The starting design was a 120-residue nanobody directed against Protein Mom from an unclassified Haloferuviridae virus; the target sequence may represent a single domain. All structures and binding outcomes below are computational estimates, and none was tested experimentally. Residues are numbered sequentially along each chain, not by an antibody scheme.

Target sequence: MTELHLDWCSHDAAKYAVKNWHYSKSMPFGKTLKIGVWENDSFIGSIIYARGASKNIGSPFGLENNVVCELQRVALTNHDTPVSRMLSISRKLLAEKCPKMRCIVSFADTNQDHHGGIYQADNWYFISKTDANRFLSINGEKRHTRSVGKEYGTHSVKKLKNMLGTDDIRYVKSKPKYKYAYPLDNEIRQKLEAMSKPYP

Starting nanobody: QVQLQESGGGLVQPGGSLRLSCAASGLLIKGAHASWYRQAPGKERELVATTNGSGGSTQYADSVKGRFTISRDNAKNTVSLQMNSLKPEDTAVYYCNLATITRSSFRQYWGQGTQVTVSS

Predicted structure:
């Protein structure tokens, strides 16, 4: 039987896991909380939460930002233990270190084969899917269509080319992401049940 | 004191083969993650192959899949890289890396490198 152990780990250990085993190869920004994962005393990866990653992370839930964090990386090599068990233990570690934490959010990238399967297996609540095509590229600068619409009165590429005197304007396809949330207390659980949508 | 010594590099014609070896002293490789990296002149060091500490799992850079094989021999405390069907693009200094990641520590160890030159 595989012996599973999770504990806090160093930045360098988490970085090693991300560089070797996560598709992004990139450490998340912000204040990270880094957990190592061992099977039979062999390091097999890292689970990384981030605090303060977004100024508005708590507002959809009616919560202050300092009681909501994001699960940003699950960087694992081959393993025997289900990811859902690792995530369950990681939440116990998180609750111990951050007893005021009330909710975890995470985003599944639809371009990856892992578009939410781990969250569904771990009984997370599906909250929303982000829109595609929410951005414009103007002379190489990426701008949100709402921001462009406020500034120029339109986000039509044809109109903007005429107004700005450039042909270097195009829509940027943003790939949709699936937002999941996990409650850390019963009050937030009830709120998430009311907000949730059927798994995609 | 942990030391890694690479050997087996040299000059070889395209299509040829070389076997690199990395001998570790002062540390058992059993349970350590072992990797080969390479660095060509003017380029950043890149991961070539890795074998994890739990055993049985290997990963390769796309540019070497099917041609290179990483292996470990815990009894001899060595990690090897079999390189077949060599191309000029494989020319680089090859470095052995060991990573030990316990509950209380993270350590990486690097060898000094061995030159592989693939030229007609």
């Amino acid at each position: 039987m595989t012996e599973l152990h999770l504990d806090w780990c160093s930045h360098d250990a988490a970085k090693y896991a991300v560089k070797n085993w996560h598709y992004s190869k990139s450490m998340p920004f912000g204040k990270t909380l880094k957990i190592g994962v061992w099977e039979n005393d062999s390091f097999i990866g890292s689970i990384i939460y981030a605090r303060g990653a977004s100024k508005n992370i708590g507002s959809p839930f009616g919560l202050e930002n300092n009681v909501v964090c994001e699960l940003q990386r699950v960087a694992l090599t081959n393993h025997d233990t289900p990811v859902s068990r690792m995530l369950s233990i990681s939440r116990k570690l998180l609750a111990e270190k951050c007893p005021k934490m009330r909710c975890i959010v995470s985003f599944a990238d639809t371009n990856q084969d892992h578009h939410g399967g781990i969250y569904q297996a771990d009984n997370w609540y599906f909250i929303s899917k982000t829109d595609a095509n929410r951005f414009l590229s103007i002379n190489g600068e990426k701008r949100h269509t709402r921001s462009v619409g406020k500034e120029y009165g339109t986000h039509s590429v044809k109109k903007l080319k005429n107004m700005l005197g450039t042909d270097d304007i195009r829509y940027v396809k943003s790939k949709p992401k699936y937002k999941y949330a996990y409650p850390l207390d019963n009050e937030i659980r009830q709120k998430l049940e009311a907000m949730s949508k059927p798994y995609p | 004191q942990v030391q890694l010594q690479e050997s087996g590099g040299g000059l070889v014609q395209p299509g040829g083969s070389l076997r690199l070896s990395c001998a570790a002293s002062g540390l058992l490789i059993k349970g350590a993650h072992a990797s080969w990296y390479r660095q060509a002149p003017g380029k950043e060091r890149e991961l070539v192959a890795t074998t994890n500490g739990s055993g049985g799992s290997t990963q390769y850079a796309d540019s070497v899949k099917g041609r290179f094989t990483i292996s470990r021999d815990n009894a001899k405390n060595t990690v090897s890289l079999q390189m077949n069907s060599l191309k000029p693009e494989d020319t680089a200094v090859y470095y052995c890396n060991l990573a030990t990641i316990t509950r209380s520590s993270f350590r990486q160890y690097w060898g000094q490198g061995t030159q592989v030159t693939v030229s007609s």

CDR3 supplied most of the initial interface. Its Ala99, Ile101, Phe106 and Gln108 gathered around Tyr16 on a target helix, with Phe106 also covering Asp12 and Ala13. Ile101 and Arg103 reached the target's strands near Trp38. In CDR1, His33 lay against target Trp21 and hydrogen-bonded to the Phe43 backbone, while Ser57 in CDR2 bonded to Asn78 in a target loop. Each round modified the parent, meaning the best design up to that point.

## Round 1: F106L

The CDR3 substitution F106L gave a poorer predicted binder. Phe106 had rested across Asp12, Ala13 and Tyr16 of the target helix, but the leucine variant could not be placed reliably on the target. Leucine is hydrophobic too, so the loss may reflect a need for the broad, flat ring. The parent was retained.

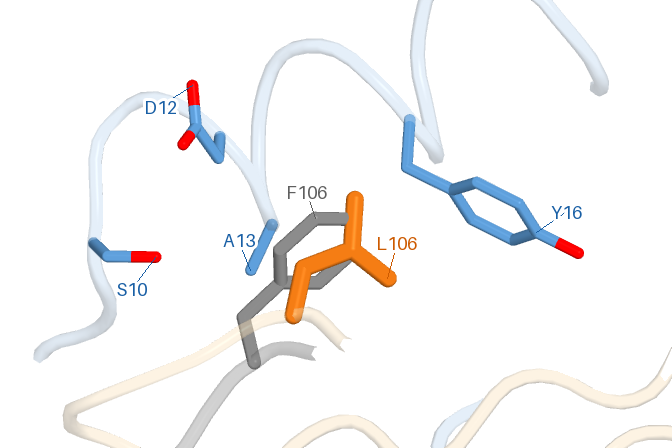
F106L beside target Ser10, Asp12, Ala13 and Tyr16, with the old side chain gray, the new one orange and target residues blue. Here and below, any dashes link polar atoms that lie close in one sampled model; only those that persist from model to model count as bonds in the text.

## Round 2: T102V

With T102V in CDR3, the nanobody was less likely to bind, by the model, and the substitution was dropped. Thr102 had only grazed target Trp38, yet the variant had no dependable binding position. Valine resembles threonine in shape but lacks its hydroxyl. The slight original contact did not explain the result.

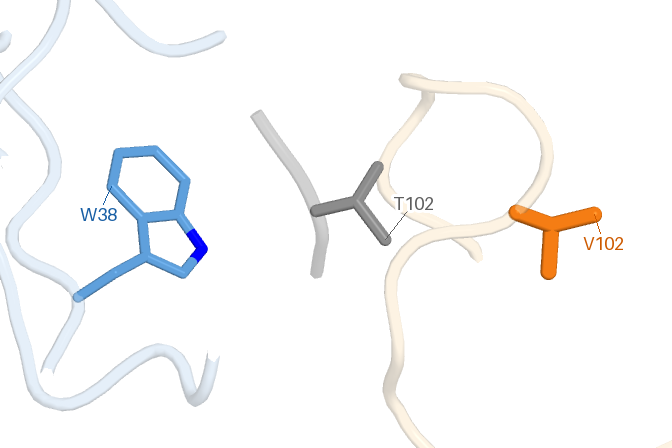
T102V near target Trp38, with the variant overlaid on the earlier design's pose.

## Round 3: R103W

R103W, also in CDR3, weakened the modelled interaction. Arg103 had hydrogen-bonded to target His5, leaned on His5 and Trp38, and formed a salt bridge with Asp41. With tryptophan, the model found no convincing arrangement of the complex. Either the bulky, rigid indole or the missing polar contacts could have been responsible. The starting design remained the parent.

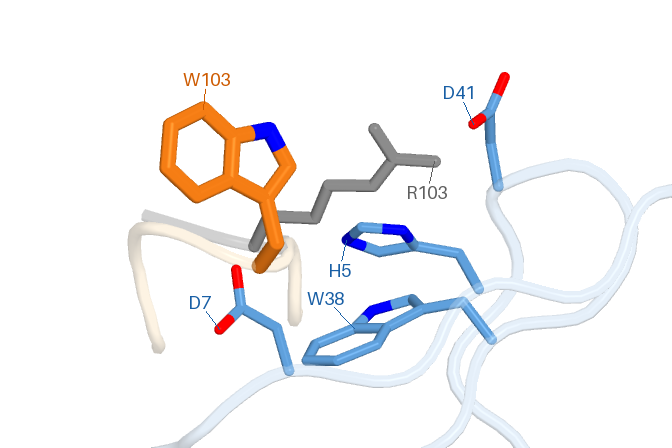
R103W with target His5, Asp7, Trp38 and Asp41.

## Round 4: H33N

H33N in CDR1 produced a far better predicted binder and became the parent. Asn33 kept the hydrogen bond to the target's Phe43 backbone but gave up the histidine's contact with Trp21, against which binder Thr50 now settled. Binder Ser57 switched its hydrogen bond from the side chain of target Asn78 to the backbone, and the backbone of binder Thr58 also bonded to Asn78. The smaller amide probably preserved the useful polar link while letting CDR2 sit more snugly.

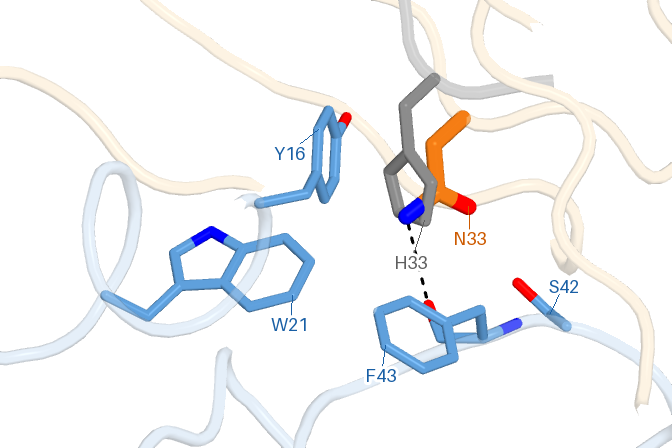
H33N among target Tyr16, Trp21, Ser42 and Phe43.

## Round 5: F106L

On the new parent, F106L made the modelled interaction weaker and was not kept. This time the complex could be interpreted: Leu106 still touched target Asp12 and Tyr16 but no longer covered Ala13. This suggested that the phenyl ring spans the helix surface more completely than a branched aliphatic chain.

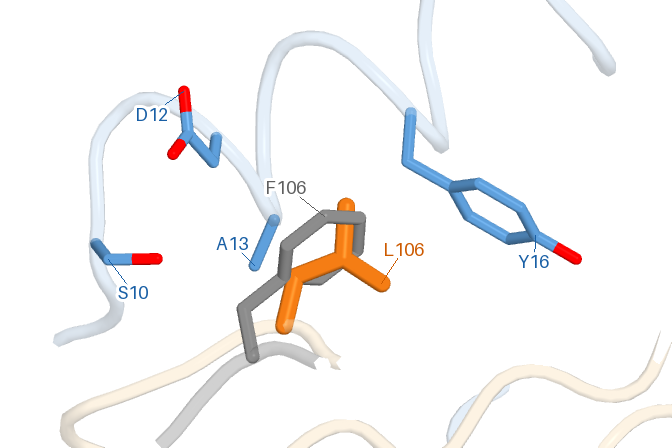
F106L against target Ser10, Asp12, Ala13 and Tyr16.

## Round 6: S35T, A99S and T102Q

Combining S35T in CDR1 with A99S and T102Q in CDR3 yielded a far poorer predicted binder, which was discarded. Thr35 gained a hydrogen bond to target Tyr16, which serine had only brushed. Ser99 stayed against Tyr16, and Gln102, like threonine, hardly reached Trp38. Crowding hydroxyl groups around the tyrosine may have carried a desolvation cost, but the contacts did not account for so large a decline or identify the substitution responsible.

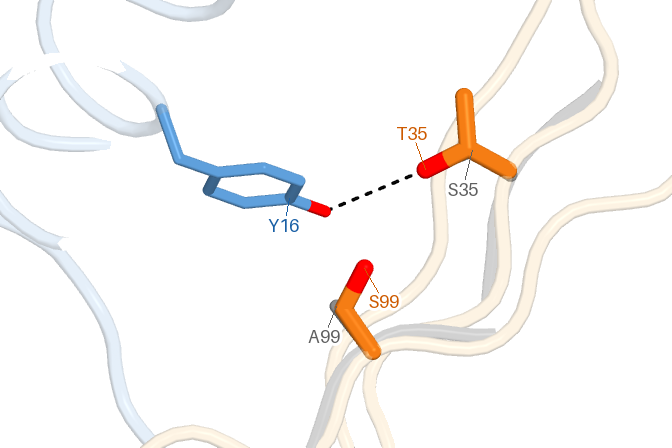
A99S and S35T around target Tyr16.

## Round 7: S57D

S57D in CDR2 left the design less likely to bind, by the model. Asp57 preserved the serine's contact with target Asn78 and its bond to that residue's backbone, and it added hydrogen bonds to Thr77 and the Asn78 side chain. A carboxylate is costly to strip of water, and these neutral partners may not have compensated. Ser57 stayed in the parent.

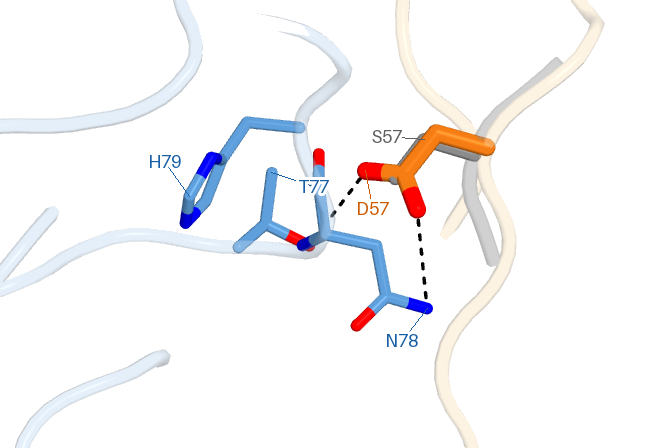
S57D beside target Thr77, Asn78 and His79.

## Round 8: N97H, R103Y and Q108E

The modelled interaction weakened when N97H, R103Y and Q108E were introduced together in CDR3. His97 pressed against target Tyr16 more than asparagine had, whereas Glu108 lost the glutamine's contact with that ring. In this parent, Arg103 formed a salt bridge with target Asp7; Tyr103 gave that up while lying against Asp7 and Trp38. The individual effects could not be separated, and none of the substitutions was carried forward.

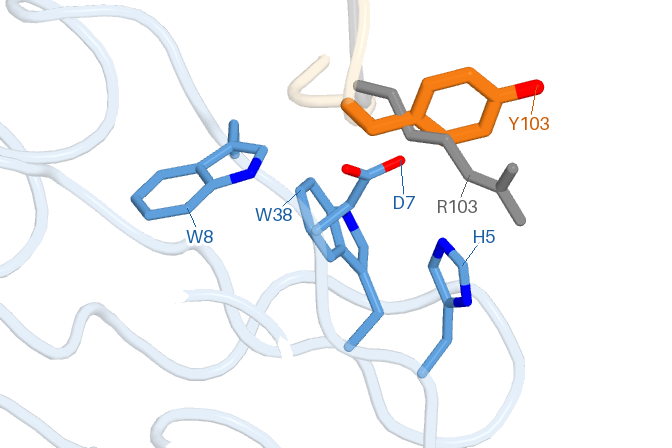
R103Y with target His5, Asp7, Trp8 and Trp38.

## Round 9: G31P, N52E and F106W

A variant carrying G31P in CDR1, N52E in CDR2 and F106W in CDR3 was far less likely to bind, by the model, and was set aside. No trustworthy pose emerged. In the parent, Gly31 had been marginally in contact with target Asp41, and Asn52 with Ser42, Phe43 and Ile44, while Phe106 lay on the helix. A constrained backbone, an added charge or an oversized ring could each have disturbed the fit.

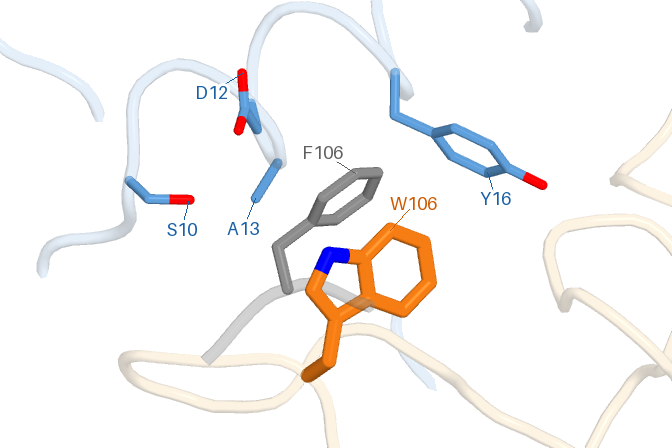
F106W with target Ser10, Asp12, Ala13 and Tyr16.

## Round 10: R103P

R103P strengthened the modelled interaction and was adopted. Pro103 surrendered the salt bridge to target Asp7 but remained against that residue and added contact with Trp38. Because Tyr103 had touched the same residues in a poorer variant, those contacts alone may not explain the gain. Proline's compact ring and its stiffening of CDR3 plausibly suited this strand surface better than a large side chain.

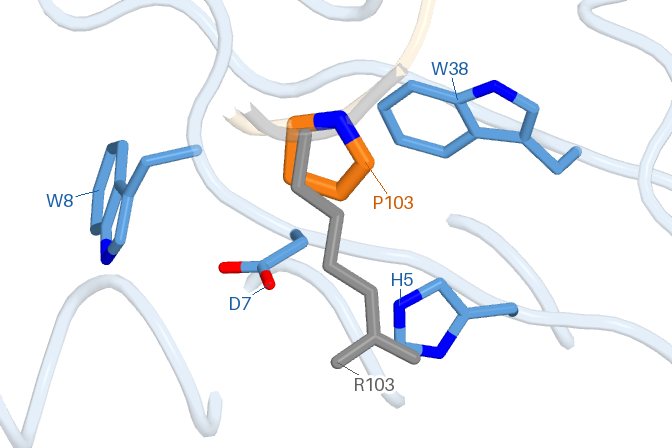
R103P next to target His5, Asp7, Trp8 and Trp38.

## Round 11: N52T, S54D and R107E

Together, N52T and S54D in CDR2 and R107E in CDR3 made a better predicted binder, and all were carried forward. Ser54 had scarcely met target Ser42, whereas Asp54 sat against it and hydrogen-bonded through both backbone and side chain. Thr52 exchanged the asparagine's contact with Ser42 for light touches across the nearby surface. Position 107 had no persistent target contact before or after.

Elsewhere, binder Asn33 gained contact with target Tyr16, and Ser57 with Thr77. Binder Tyr37, Thr58 and Gln108 lost their links to Asn20, Asn78 and Tyr16, respectively. Firmer anchoring of CDR2 was a plausible explanation, although no single substitution could be credited.

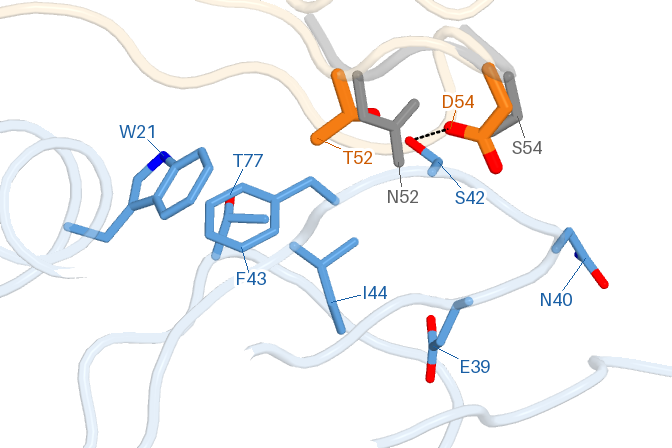
N52T and S54D with target Trp21, Glu39, Asn40, Ser42, Phe43, Ile44 and Thr77.

## Round 12: T50P, T52F and F106L

T50P and T52F in CDR2, combined with F106L, gave a poorer predicted binder, so the parent stood. Pro50, like threonine, made only glancing contact. Phe52 lodged against target Ile44, Thr77 and Asn78, and Leu106 again left Ala13 uncovered. Binder Pro103 gained a backbone hydrogen bond to target Ser10, and Gln108 returned to Tyr16. However, binder Asp54 lost its backbone bond and close fit to Ser42, and Ser57 its bond to Thr77. The new ring may have displaced CDR2, though F106L had already been unfavorable alone.

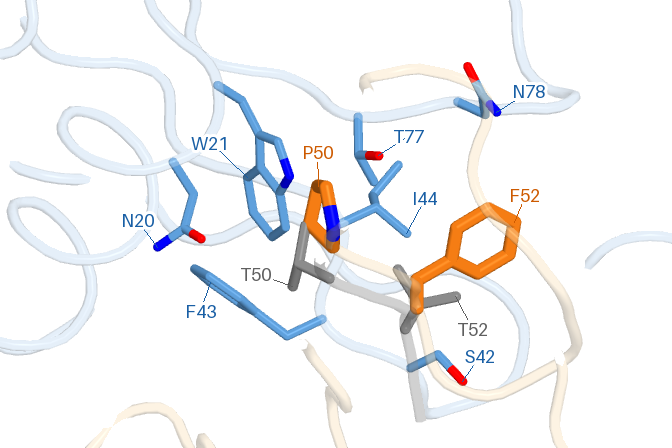
T52F and T50P with target Asn20, Trp21, Ser42, Phe43, Ile44, Thr77 and Asn78.

## Round 13: N33Q

Lengthening the CDR1 amide with N33Q weakened the modelled interaction, and Asn33 was retained. Gln33 kept the contact with target Tyr16 and the bond to the Phe43 backbone, and binder Gln59 gained a hydrogen bond to Trp21. The contacts therefore did not explain the decline. Since histidine had also fared worse than asparagine, the site may favor a short side chain.

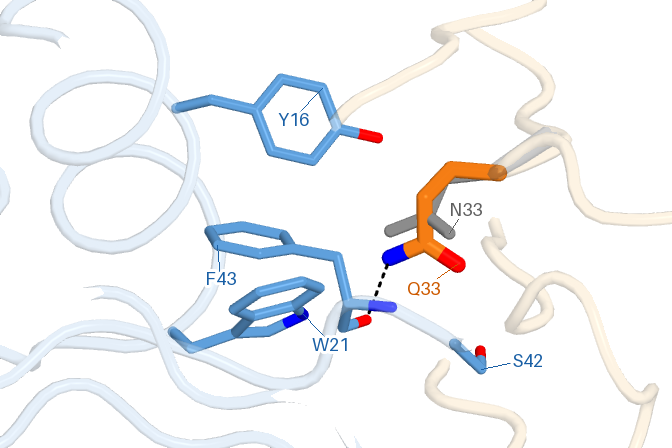
N33Q among target Tyr16, Trp21, Ser42 and Phe43.

## Round 14: S57T, A99L and F106L

By the model, S57T in CDR2 with A99L and F106L in CDR3 made binding less likely, and the set was rejected. Thr57 kept the hydrogen bonds to target Thr77 and Asn78 but fitted less closely against them. Leu99 remained on Tyr16, while Leu106 lost that contact. Binder Asn33 traded its Phe43 backbone bond and its close fit to Tyr16 for a hydrogen bond to the tyrosine. Binder Gly56 gained a bond to Asn78, and framework Leu47 left target Asn20. Extra bulk at position 99 may have rearranged this area, but its effect was not isolated.

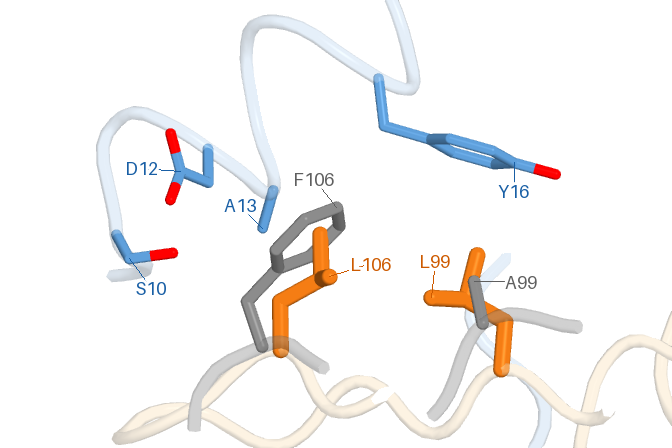
F106L and A99L with target Ser10, Asp12, Ala13 and Tyr16.

## Round 15: D54N

D54N in CDR2 left the modelled interaction essentially unchanged, and the parent was kept. Asn54 lost the side-chain hydrogen bond to target Ser42 but maintained the backbone bond and close contact. This implied that neither the negative charge nor that side-chain bond was essential.

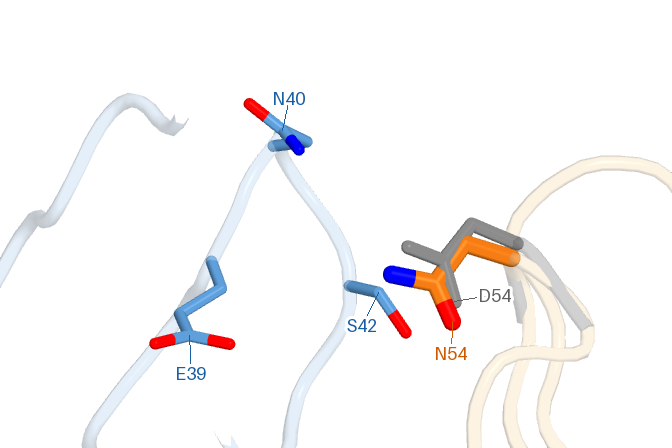
D54N beside target Glu39, Asn40 and Ser42.

## The final design

The best design came from round 11 and carried H33N, N52T, S54D, R103P and R107E. It was a far better predicted binder than the start, with a confidently modelled interface.

Final nanobody: QVQLQESGGGLVQPGGSLRLSCAASGLLIKGANASWYRQAPGKERELVATTTGDGGSTQYADSVKGRFTISRDNAKNTVSLQMNSLKPEDTAVYYCNLATITPSSFEQYWGQGTQVTVSS

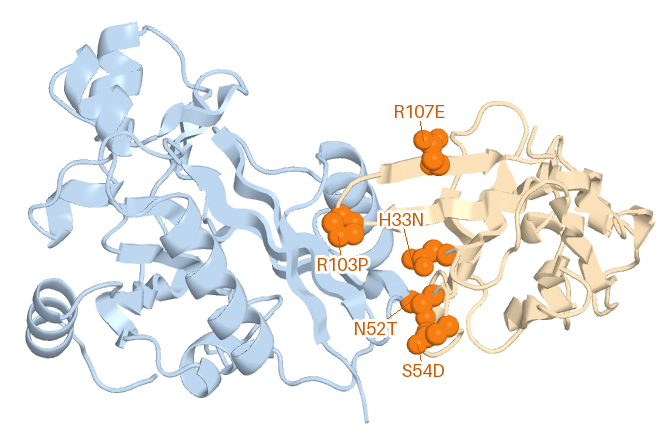
The final complex, with the target pale blue, the binder pale orange and side chains that differ from the start shown as orange spheres.

## What the predictions favor

Target Tyr16 was the center of the interface, surrounded by binder Asn33, Ala99, Ile101 and Phe106. The predictions favored phenylalanine at 106 to span the helix and a short amide at 33 to reach the Phe43 backbone. Ile101, which was never varied, linked Tyr16 to Phe43 and Trp38, while framework Leu47 rested on Asn20. Against target Asp7 and Trp38, a compact proline at 103 was preferred to a salt-bridging arginine.

CDR2 supplied the polar contacts. Binder Gly53 and either aspartate or asparagine at 54 held target Ser42, a small neutral serine at 57 fitted Thr77 and Asn78, and Gln59 bonded to Thr77.

The predictions argued against leucine at 106, larger side chains at 33, aspartate at 57 and, in the starting design, valine at 102 or tryptophan at 103. Added bulk at 52 or 99 was suspect, although tested only in combinations. Extra hydrogen bonds did not by themselves make a better predicted binder; close fit by modestly sized side chains appeared to matter more.